# Designing a nanobody against the toxin RelE

An aspartate in a surface loop gave this site its character, offering a binder both a negative charge and a backbone open to hydrogen bonding. It belonged to the target, the addiction module toxin RelE from the Patescibacteria group. All structures and binding effects described here came from computation, and none was measured in an experiment.

Target sequence: MYHKHYTKRFQKSFKKVIRSGKIKREEVEFVINILASGDKLAPNYQDHPLHGRFDGFRECHVKGDLLLMYYIKNQELVLVLFDIGTHSELF

Starting nanobody: QVQLQESGGGLVQAGGSLRLSCAASGRGSNFNIRGWFRQAPGKEREFVAAVILEVDDTYYADSVKGRFTISRDNAKNTVFLQMNSLKPEDTAVYYCAGSYDYSTRFYESKFGYWGKGTQVTVSS

Co-folded model of the target and the binder:
């Protein structure tokens, strides 16, 4: 079980995504809650590590082209929600 | 063109405190990660502390956790290392470093930009 840390960067992007109508708040929180429980996401979410400029971060596909970018502080048991958006918005 | 400049080093008695500063200046000095490393004579340079600036997420080496605190002043593009309860084994040249990456892994090779270093000497 990880404590959830909603970063200010994530919160700003999250508001924009919800207001766009691309996804409902509950759909994003469903994915976040699975990650916070320490469970693995189902394969359709394509959860995987990032490399290069985001070494140590992970991303998953929440719905359609919408990506969740996050990392885990294992010793502190914190799930850090870094950003959310399309590939072009994040990269 | 980017410059990182440490200050605040010196000689201090064991158990004492010092505060290091690292000012970043020049074009492209808006790093995503700022960090501190140190190198004692005859040893490899080792990680001390880092901050991922946008999210204010801090990291510390086990050897300094609880004694050192990294902080920043965004208006002055400056990071600080508050060093408390200093020990003789903290004696080293302290370097500040910068990276444009968002890594949570703080290997020396992840940082492309370095200051010249400032000496910290802790006497017993």
């Amino acid at each position: 079980m990880y404590h959830k840390h909603y970063t200010k960067r994530f919160q700003k992007s999250f508001k924009k995504v919800i207001r766009s109508g691309k996804i409902k708040r509950e759909e994003v929180e469903f994915v976040i809650n699975i990650l916070a429980s320490g469970d693995k996401l189902a394969p359709n979410y394509q959860d995987h590590p990032l490399h290069g400029r985001f070494d140590g971060f992970r991303e998953c596909h929440v719905k359609g082209d919408l990506l969740l970018m996050y990392y885990i502080k294992n010793q502190e048991l914190v799930l850090v929600l870094f950003d959310i958006g399309t590939h072009s918005e994040l990269f | 063109q980017v410059q990182l400049q440490e200050s605040g080093g010196g000689l201090v008695q064991a158990g004492g405190s010092l505060r290091l500063s690292c000012a970043a200046s020049g074009r492209g000095s808006n790093f995503n990660i700022r960090g501190w490393f140190r190198q004692a004579p005859g040893k490899e340079r080792e990680f001390v502390a880092a901050v991922i600036l946008e999210v204010d997420d801090t990291y510390y080496a086990d050897s300094v956790k609880g004694r050192f605190t990294i902080s920043r002043d965004n208006a002055k593009n400056t990071v600080f290392l508050q060093m408390n309860s200093l020990k003789p084994e903290d004696t080293a040249v302290y370097y500040c470093a910068g990276s444009y990456d968002y890594s949570t892994r703080f290997y020396e090779s992840k940082f492309g930009y370095w200051g010249k270093g400032t000496q910290v000497t802790v006497s017993s």

Numbering runs sequentially along each chain, without an antibody scheme.

The aspartate was target D55. The nanobody's CDR3 met its loop, which also held R53, F54 and F57, while CDR2 lay against the target's strand residues Y71, K73 and F82 and reached T7 and the helical R9. Each step modified the current lead, the best design so far, and was compared with it.

## Step 1: K110N

Binder K110, in CDR3, packed against target D55 and formed a salt bridge with it. With asparagine there, predicted affinity was lower. N110 made no lasting contact, and a new backbone hydrogen bond between binder S103 and target R53 apparently did not make up for the lost charge pair.

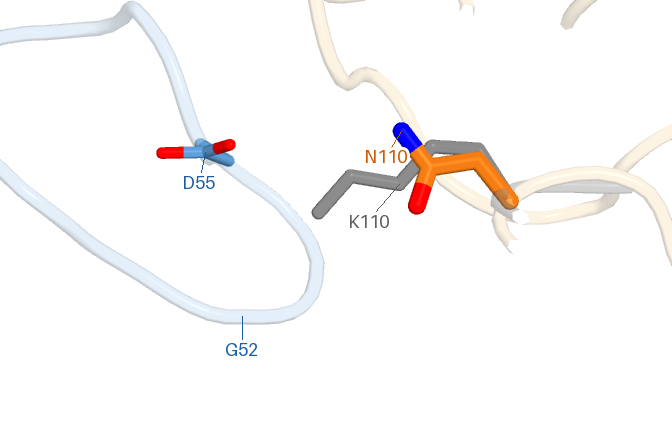
K110N beside target G52 and D55, with the old side chain in gray, the new one in orange and target residues in blue. Throughout, dashed lines are the polar contacts of just the one model drawn; the text goes by what most predictions agree on, which may be fewer bonds.

## Step 2: Y59A and D101L

Binder Y59, in CDR2, rested on target K73, and binder D101, in CDR3, on target R53. Predicted affinity was much lower, and the complex could not be modelled reliably. Losing an aromatic ring, losing an acid beside an arginine, or both could have been responsible.

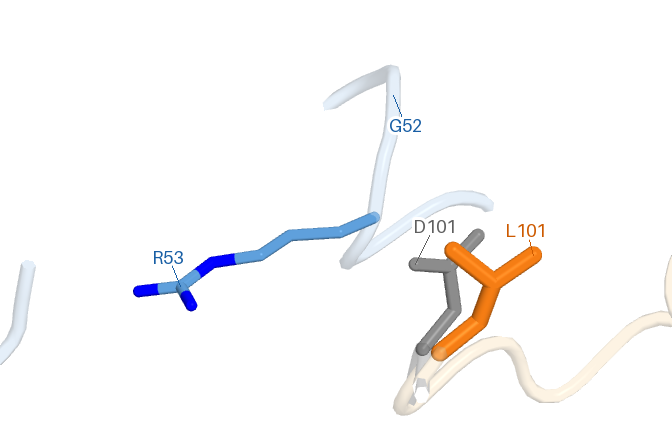
D101L near target G52 and R53.

## Step 3: D57Y

Binder D57, in CDR2, packed against target Y71 and K73, hydrogen-bonding to the first and forming a salt bridge with the second. Tyrosine gave a far lower predicted affinity and no dependable pose. A bulky, neutral ring probably could not replace a small acid suited to both partners.

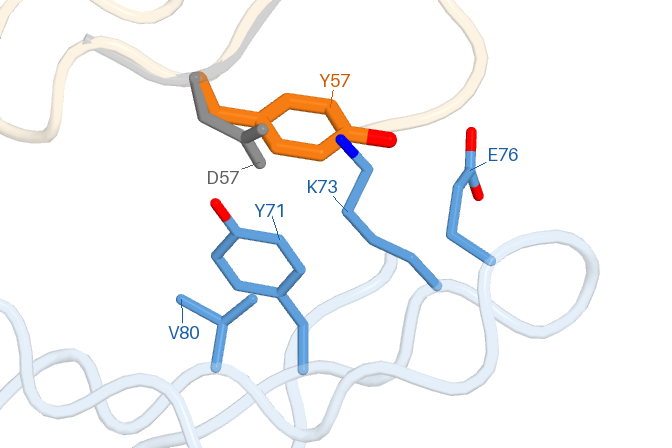
D57Y laid onto the earlier design's pose, with target Y71, K73, E76 and V80.

## Step 4: I52T and S103R

In CDR2, binder I52 only grazed target Y71; in CDR3, S103 hydrogen-bonded to the backbone of target D55. The pair left predicted affinity much lower, with the binding mode uncertain. Arginine may have been too large for serine's place against the loop, though its effect could not be separated from that of I52T.

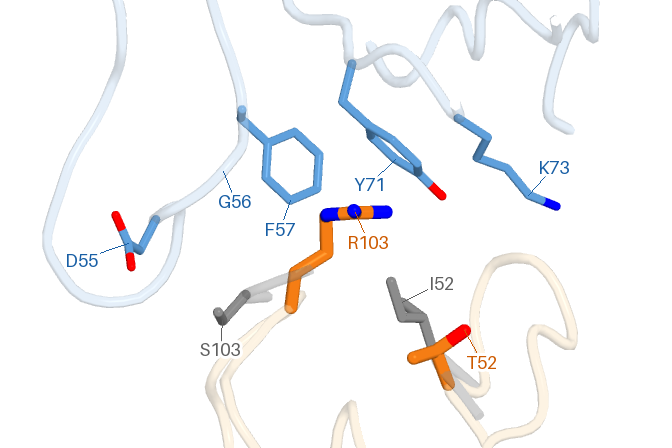
S103R and I52T with target D55, G56, F57, Y71 and K73.

## Step 5: I52S and Y100W

Both original binder residues were marginal, I52 brushing target Y71 and Y100, in CDR3, brushing target R53. Predicted affinity came out lower.

S52 had no steady partner, and binder Y59 lost its packing on target K73. Meanwhile, W100 made a backbone hydrogen bond to target R53, binder Y102 and S103 added contacts with that arginine, and binder R105 packed on target G56. The losses in CDR2 may have outweighed these gains in CDR3.

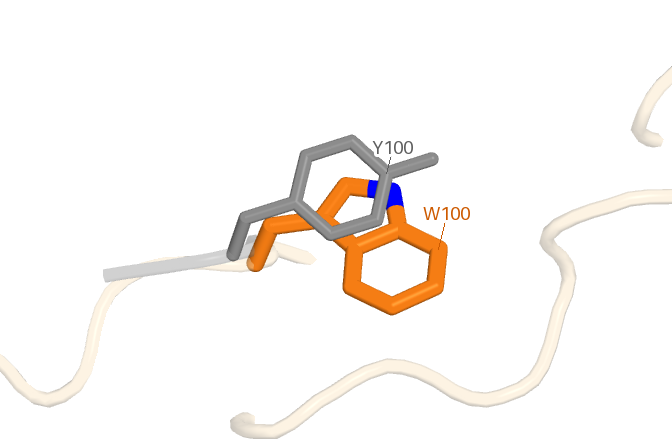
Y100W, with no target residue near enough to be drawn.

## Step 6: E54D and D101Q

Binder E54, in CDR2, packed on target R9 and formed a salt bridge with it, while binder D101 leaned on target R53. This variant had lower predicted affinity. The shorter D54 kept the bridge but lost the packing, and Q101 still lay against the target arginine, now without a complementary charge. Either difference might have mattered.

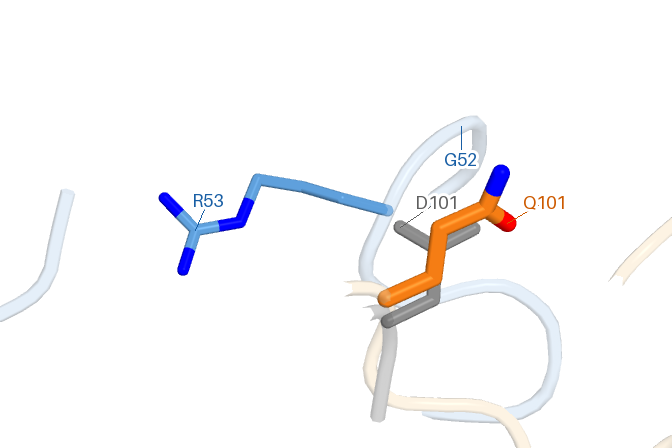
D101Q beside target G52 and R53.

## Step 7: D57M and T104W

Binder D57 engaged target Y71 and K73. Binder T104, in CDR3, packed on target F57 and Y71 and shared a backbone hydrogen bond with target D55. Predicted affinity was far lower, and no trustworthy pose emerged. Methionine removed the charge, as tyrosine had in step 3, and tryptophan may also have crowded the target's aromatic rings.

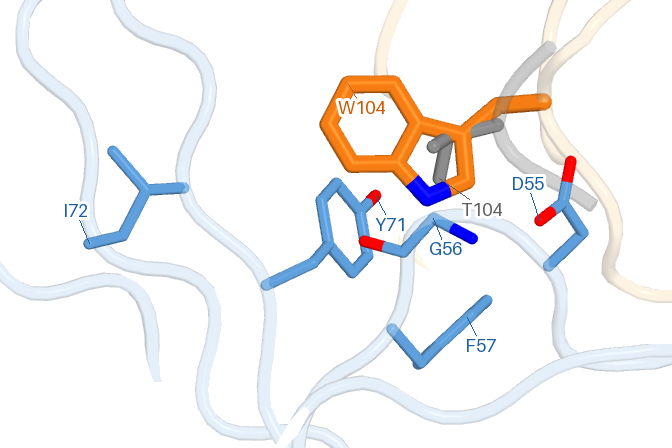
T104W among target D55, G56, F57, Y71 and I72.

## Step 8: E54Y and D101N

Binder E54 and D101 each faced a target arginine, R9 and R53 respectively. Making both neutral led to much lower predicted affinity and an unresolved binding mode. The loss of charge complementarity was a plausible cause, although the share of each substitution was unknown.

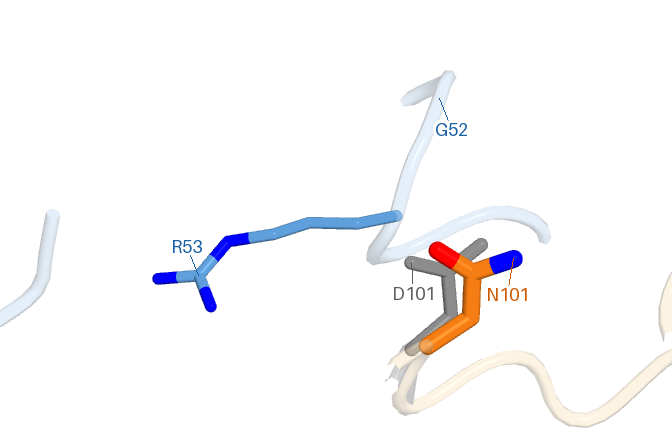
D101N near target G52 and R53.

## Step 9: K110R

Binder K110, packed and charge-paired with target D55, became arginine. Predicted affinity was about the same, and the starting design remained the current lead. R110 kept the salt bridge and hydrogen-bonded to the backbone of target G52, but binder R105 lost its own bridge to target D55. The gain and loss may have cancelled.

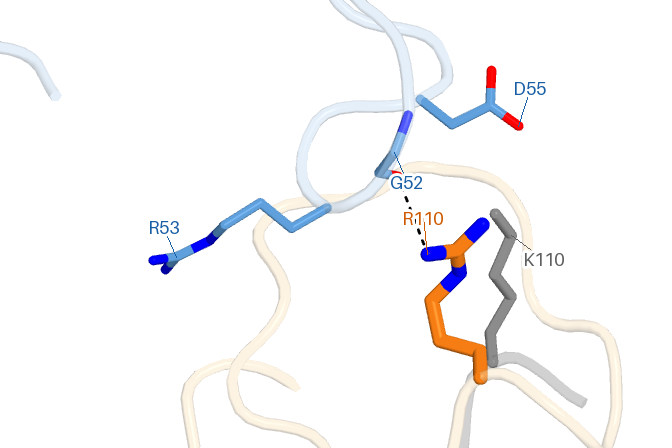
K110R with target G52, R53 and D55.

## Step 10: E54D and D101E

Here the binder's acids facing target R9 and R53 changed length but kept their charge. Predicted affinity was essentially unchanged, so the pair was not adopted. D54 retained the salt bridge to target R9, and E101 packed on target R53.

This variant differed from that of step 6 only in having glutamate instead of glutamine at binder position 101. The comparison suggested that negative charge helped there, even without a modelled salt bridge.

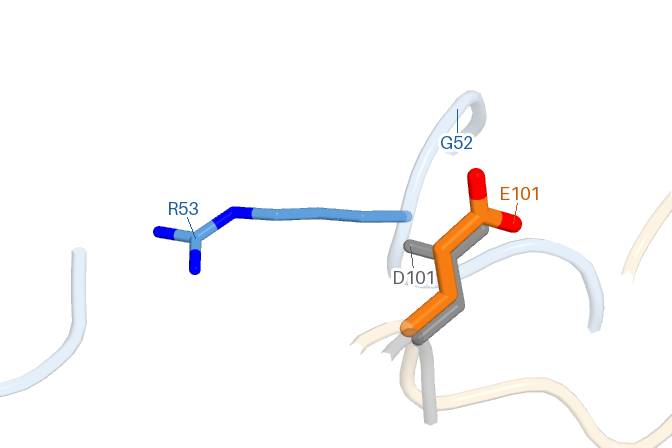
D101E beside target G52 and R53.

## Step 11: Y59W

Binder Y59 lay against target K73. With tryptophan in its place, predicted affinity was higher, and this design became the current lead. W59 kept the contact with target K73 and extended to Y71. The broader ring probably covered the lysine's hydrocarbon stem and the nearby tyrosine together.

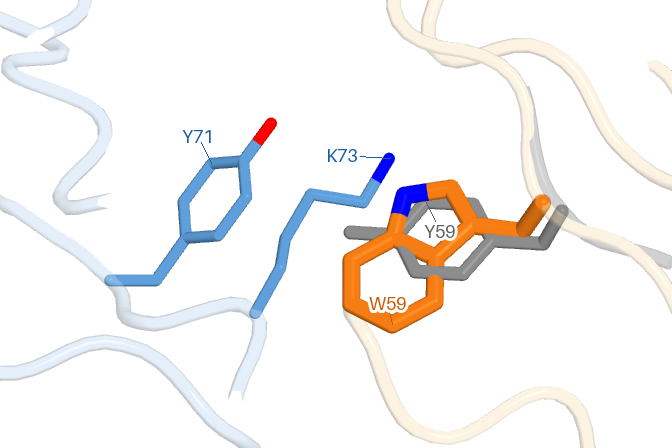
Y59W with target Y71 and K73.

## Step 12: Y102R and K110N

Binder Y102, in CDR3, packed on target F54, F57 and F82, hydrogen-bonded to R9 and paired its backbone with that of R53. Binder K110 held its salt bridge to target D55. Together the substitutions gave higher predicted affinity, and both joined W59 in the current lead.

R102 kept the backbone pairing and the packing on target F54 and F82. It gave up target F57 and the bond to R9, whose like charge now sat close by, but gained a hydrogen bond to the backbone of target L90. N110 again had no lasting contact. CDR2 added packing, with binder I52 on target Y71, binder E54 on target F82 and binder V55 on target R9.

Since K110N alone had been unfavorable, Y102R was the likelier source of the gain, perhaps because its long chain could cross the aromatic patch and reach a backbone carbonyl. It was never tested alone, however.

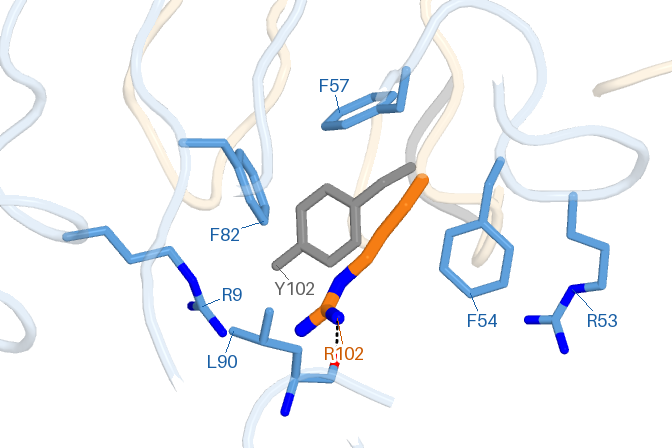
Y102R among target R9, R53, F54, F57, F82 and L90.

## Step 13: W59Y and E108L

Binder W59 spanned target Y71 and K73, whereas E108, in CDR3, had no steady partner. Predicted affinity was much lower for this pair.

Y59 reached only target K73, and L108 stayed out of contact. Binder I52 lost its packing on target Y71, binder E54 its packing on target R9, and the framework residue K65 its salt bridge to target E76. Undoing step 11 probably contributed, but E108L could have acted indirectly.

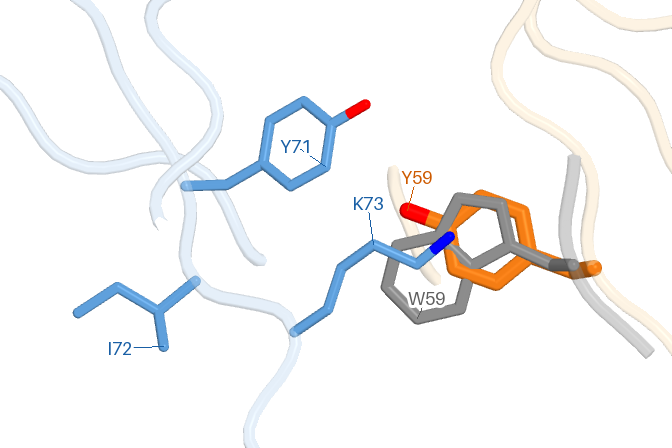
W59Y beside target Y71, I72 and K73.

## Step 14: V55L and T104R

Binder V55, in CDR2, packed against target T7, R9 and F82. Binder T104 sat on target F57 and Y71, its backbone bonded to that of D55. Enlarging both resulted in far lower predicted affinity and no reliable placement. One or both positions may have lacked room, consistent with the result for the variant carrying T104W.

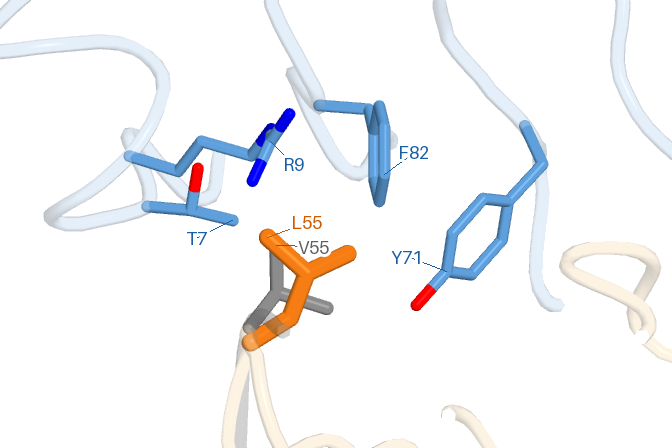
V55L laid onto the earlier design's pose, with target T7, R9, Y71 and F82.

## Step 15: Y100R and D101A

Binder Y100 skimmed target R53, and binder D101 packed against it. Predicted affinity was lower after the change. R100 and A101 each made only glancing contact with the target arginine. Removing an acid and adding a base probably made this part of CDR3 a poorer electrostatic match.

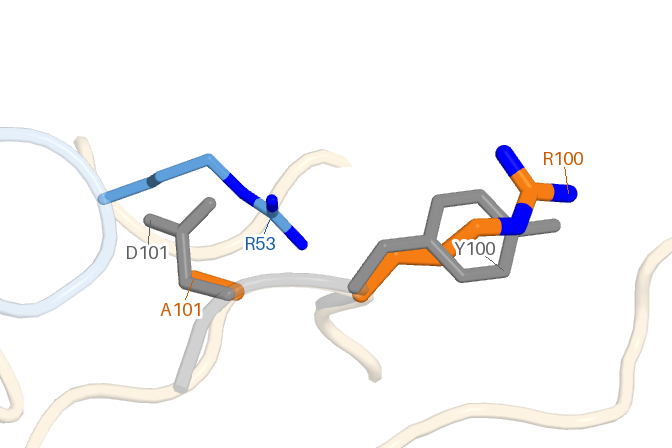
D101A and Y100R near target R53.

## Step 16: D101S

Binder D101, resting on target R53, was this time replaced alone. Serine made predicted affinity much lower.

S101 scarcely reached target R53, and the positive charge of binder R102 now lay near that arginine. R102 lost its contacts with target F82 and L90, and binder I52 left target Y71, although binder S103 gained contacts with target R53 and D55. The acid may have both complemented the target arginine and kept R102 in position.

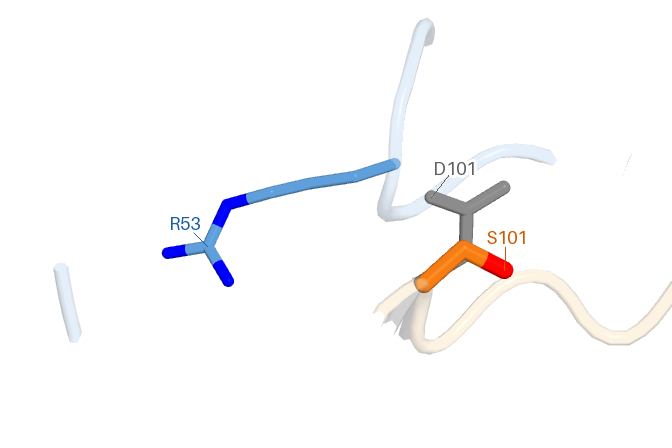
D101S beside target R53.

## The resulting design

The best design overall came from step 12 and carried Y59W, Y102R and K110N. Its interface was modelled with confidence, and its predicted affinity was much higher than that of the starting nanobody.

Final sequence: QVQLQESGGGLVQAGGSLRLSCAASGRGSNFNIRGWFRQAPGKEREFVAAVILEVDDTWYADSVKGRFTISRDNAKNTVFLQMNSLKPEDTAVYYCAGSYDRSTRFYESNFGYWGKGTQVTVSS

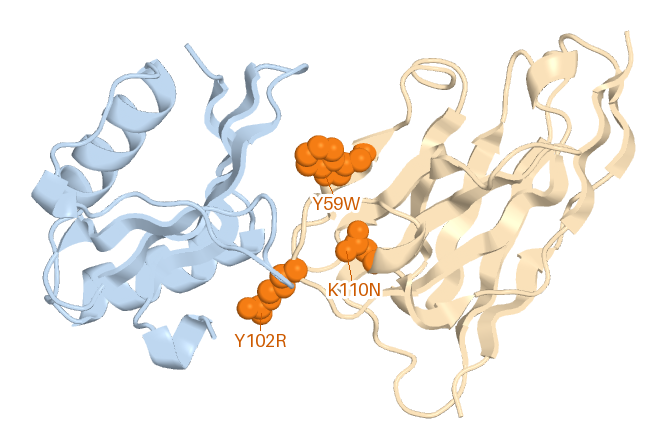
The whole final complex, with the target in pale blue, the binder in pale orange and side chains that differ from the start as orange spheres.

## What the target wanted from a binder

The predictions favored acids opposite the target's basic residues: binder position 54 facing R9, 57 facing K73 and 101 facing R53. Aspartate and glutamate appeared interchangeable at 54 and 101, at least when swapped together. Every variant that neutralized one of these positions had lower predicted affinity, with substitutions isolating the effect at 57 and 101.

Across target Y71 and K73, the predictions preferred tryptophan at binder position 59. They also favored arginine at 102, lying over target F54 and F82 and reaching the L90 backbone, though only in combination with N110. A positive charge at binder position 110 helped in the starting design but was absent from the best one, where binder R105 still paired with target D55.

The compact binder residues V55, S103 and T104, along with I52, seemed best left alone, although they were only changed in pairs. The predictions argued chiefly against removing the binder's interface acids and against crowding the places where its small side chains met the target's D55 loop and aromatic rings.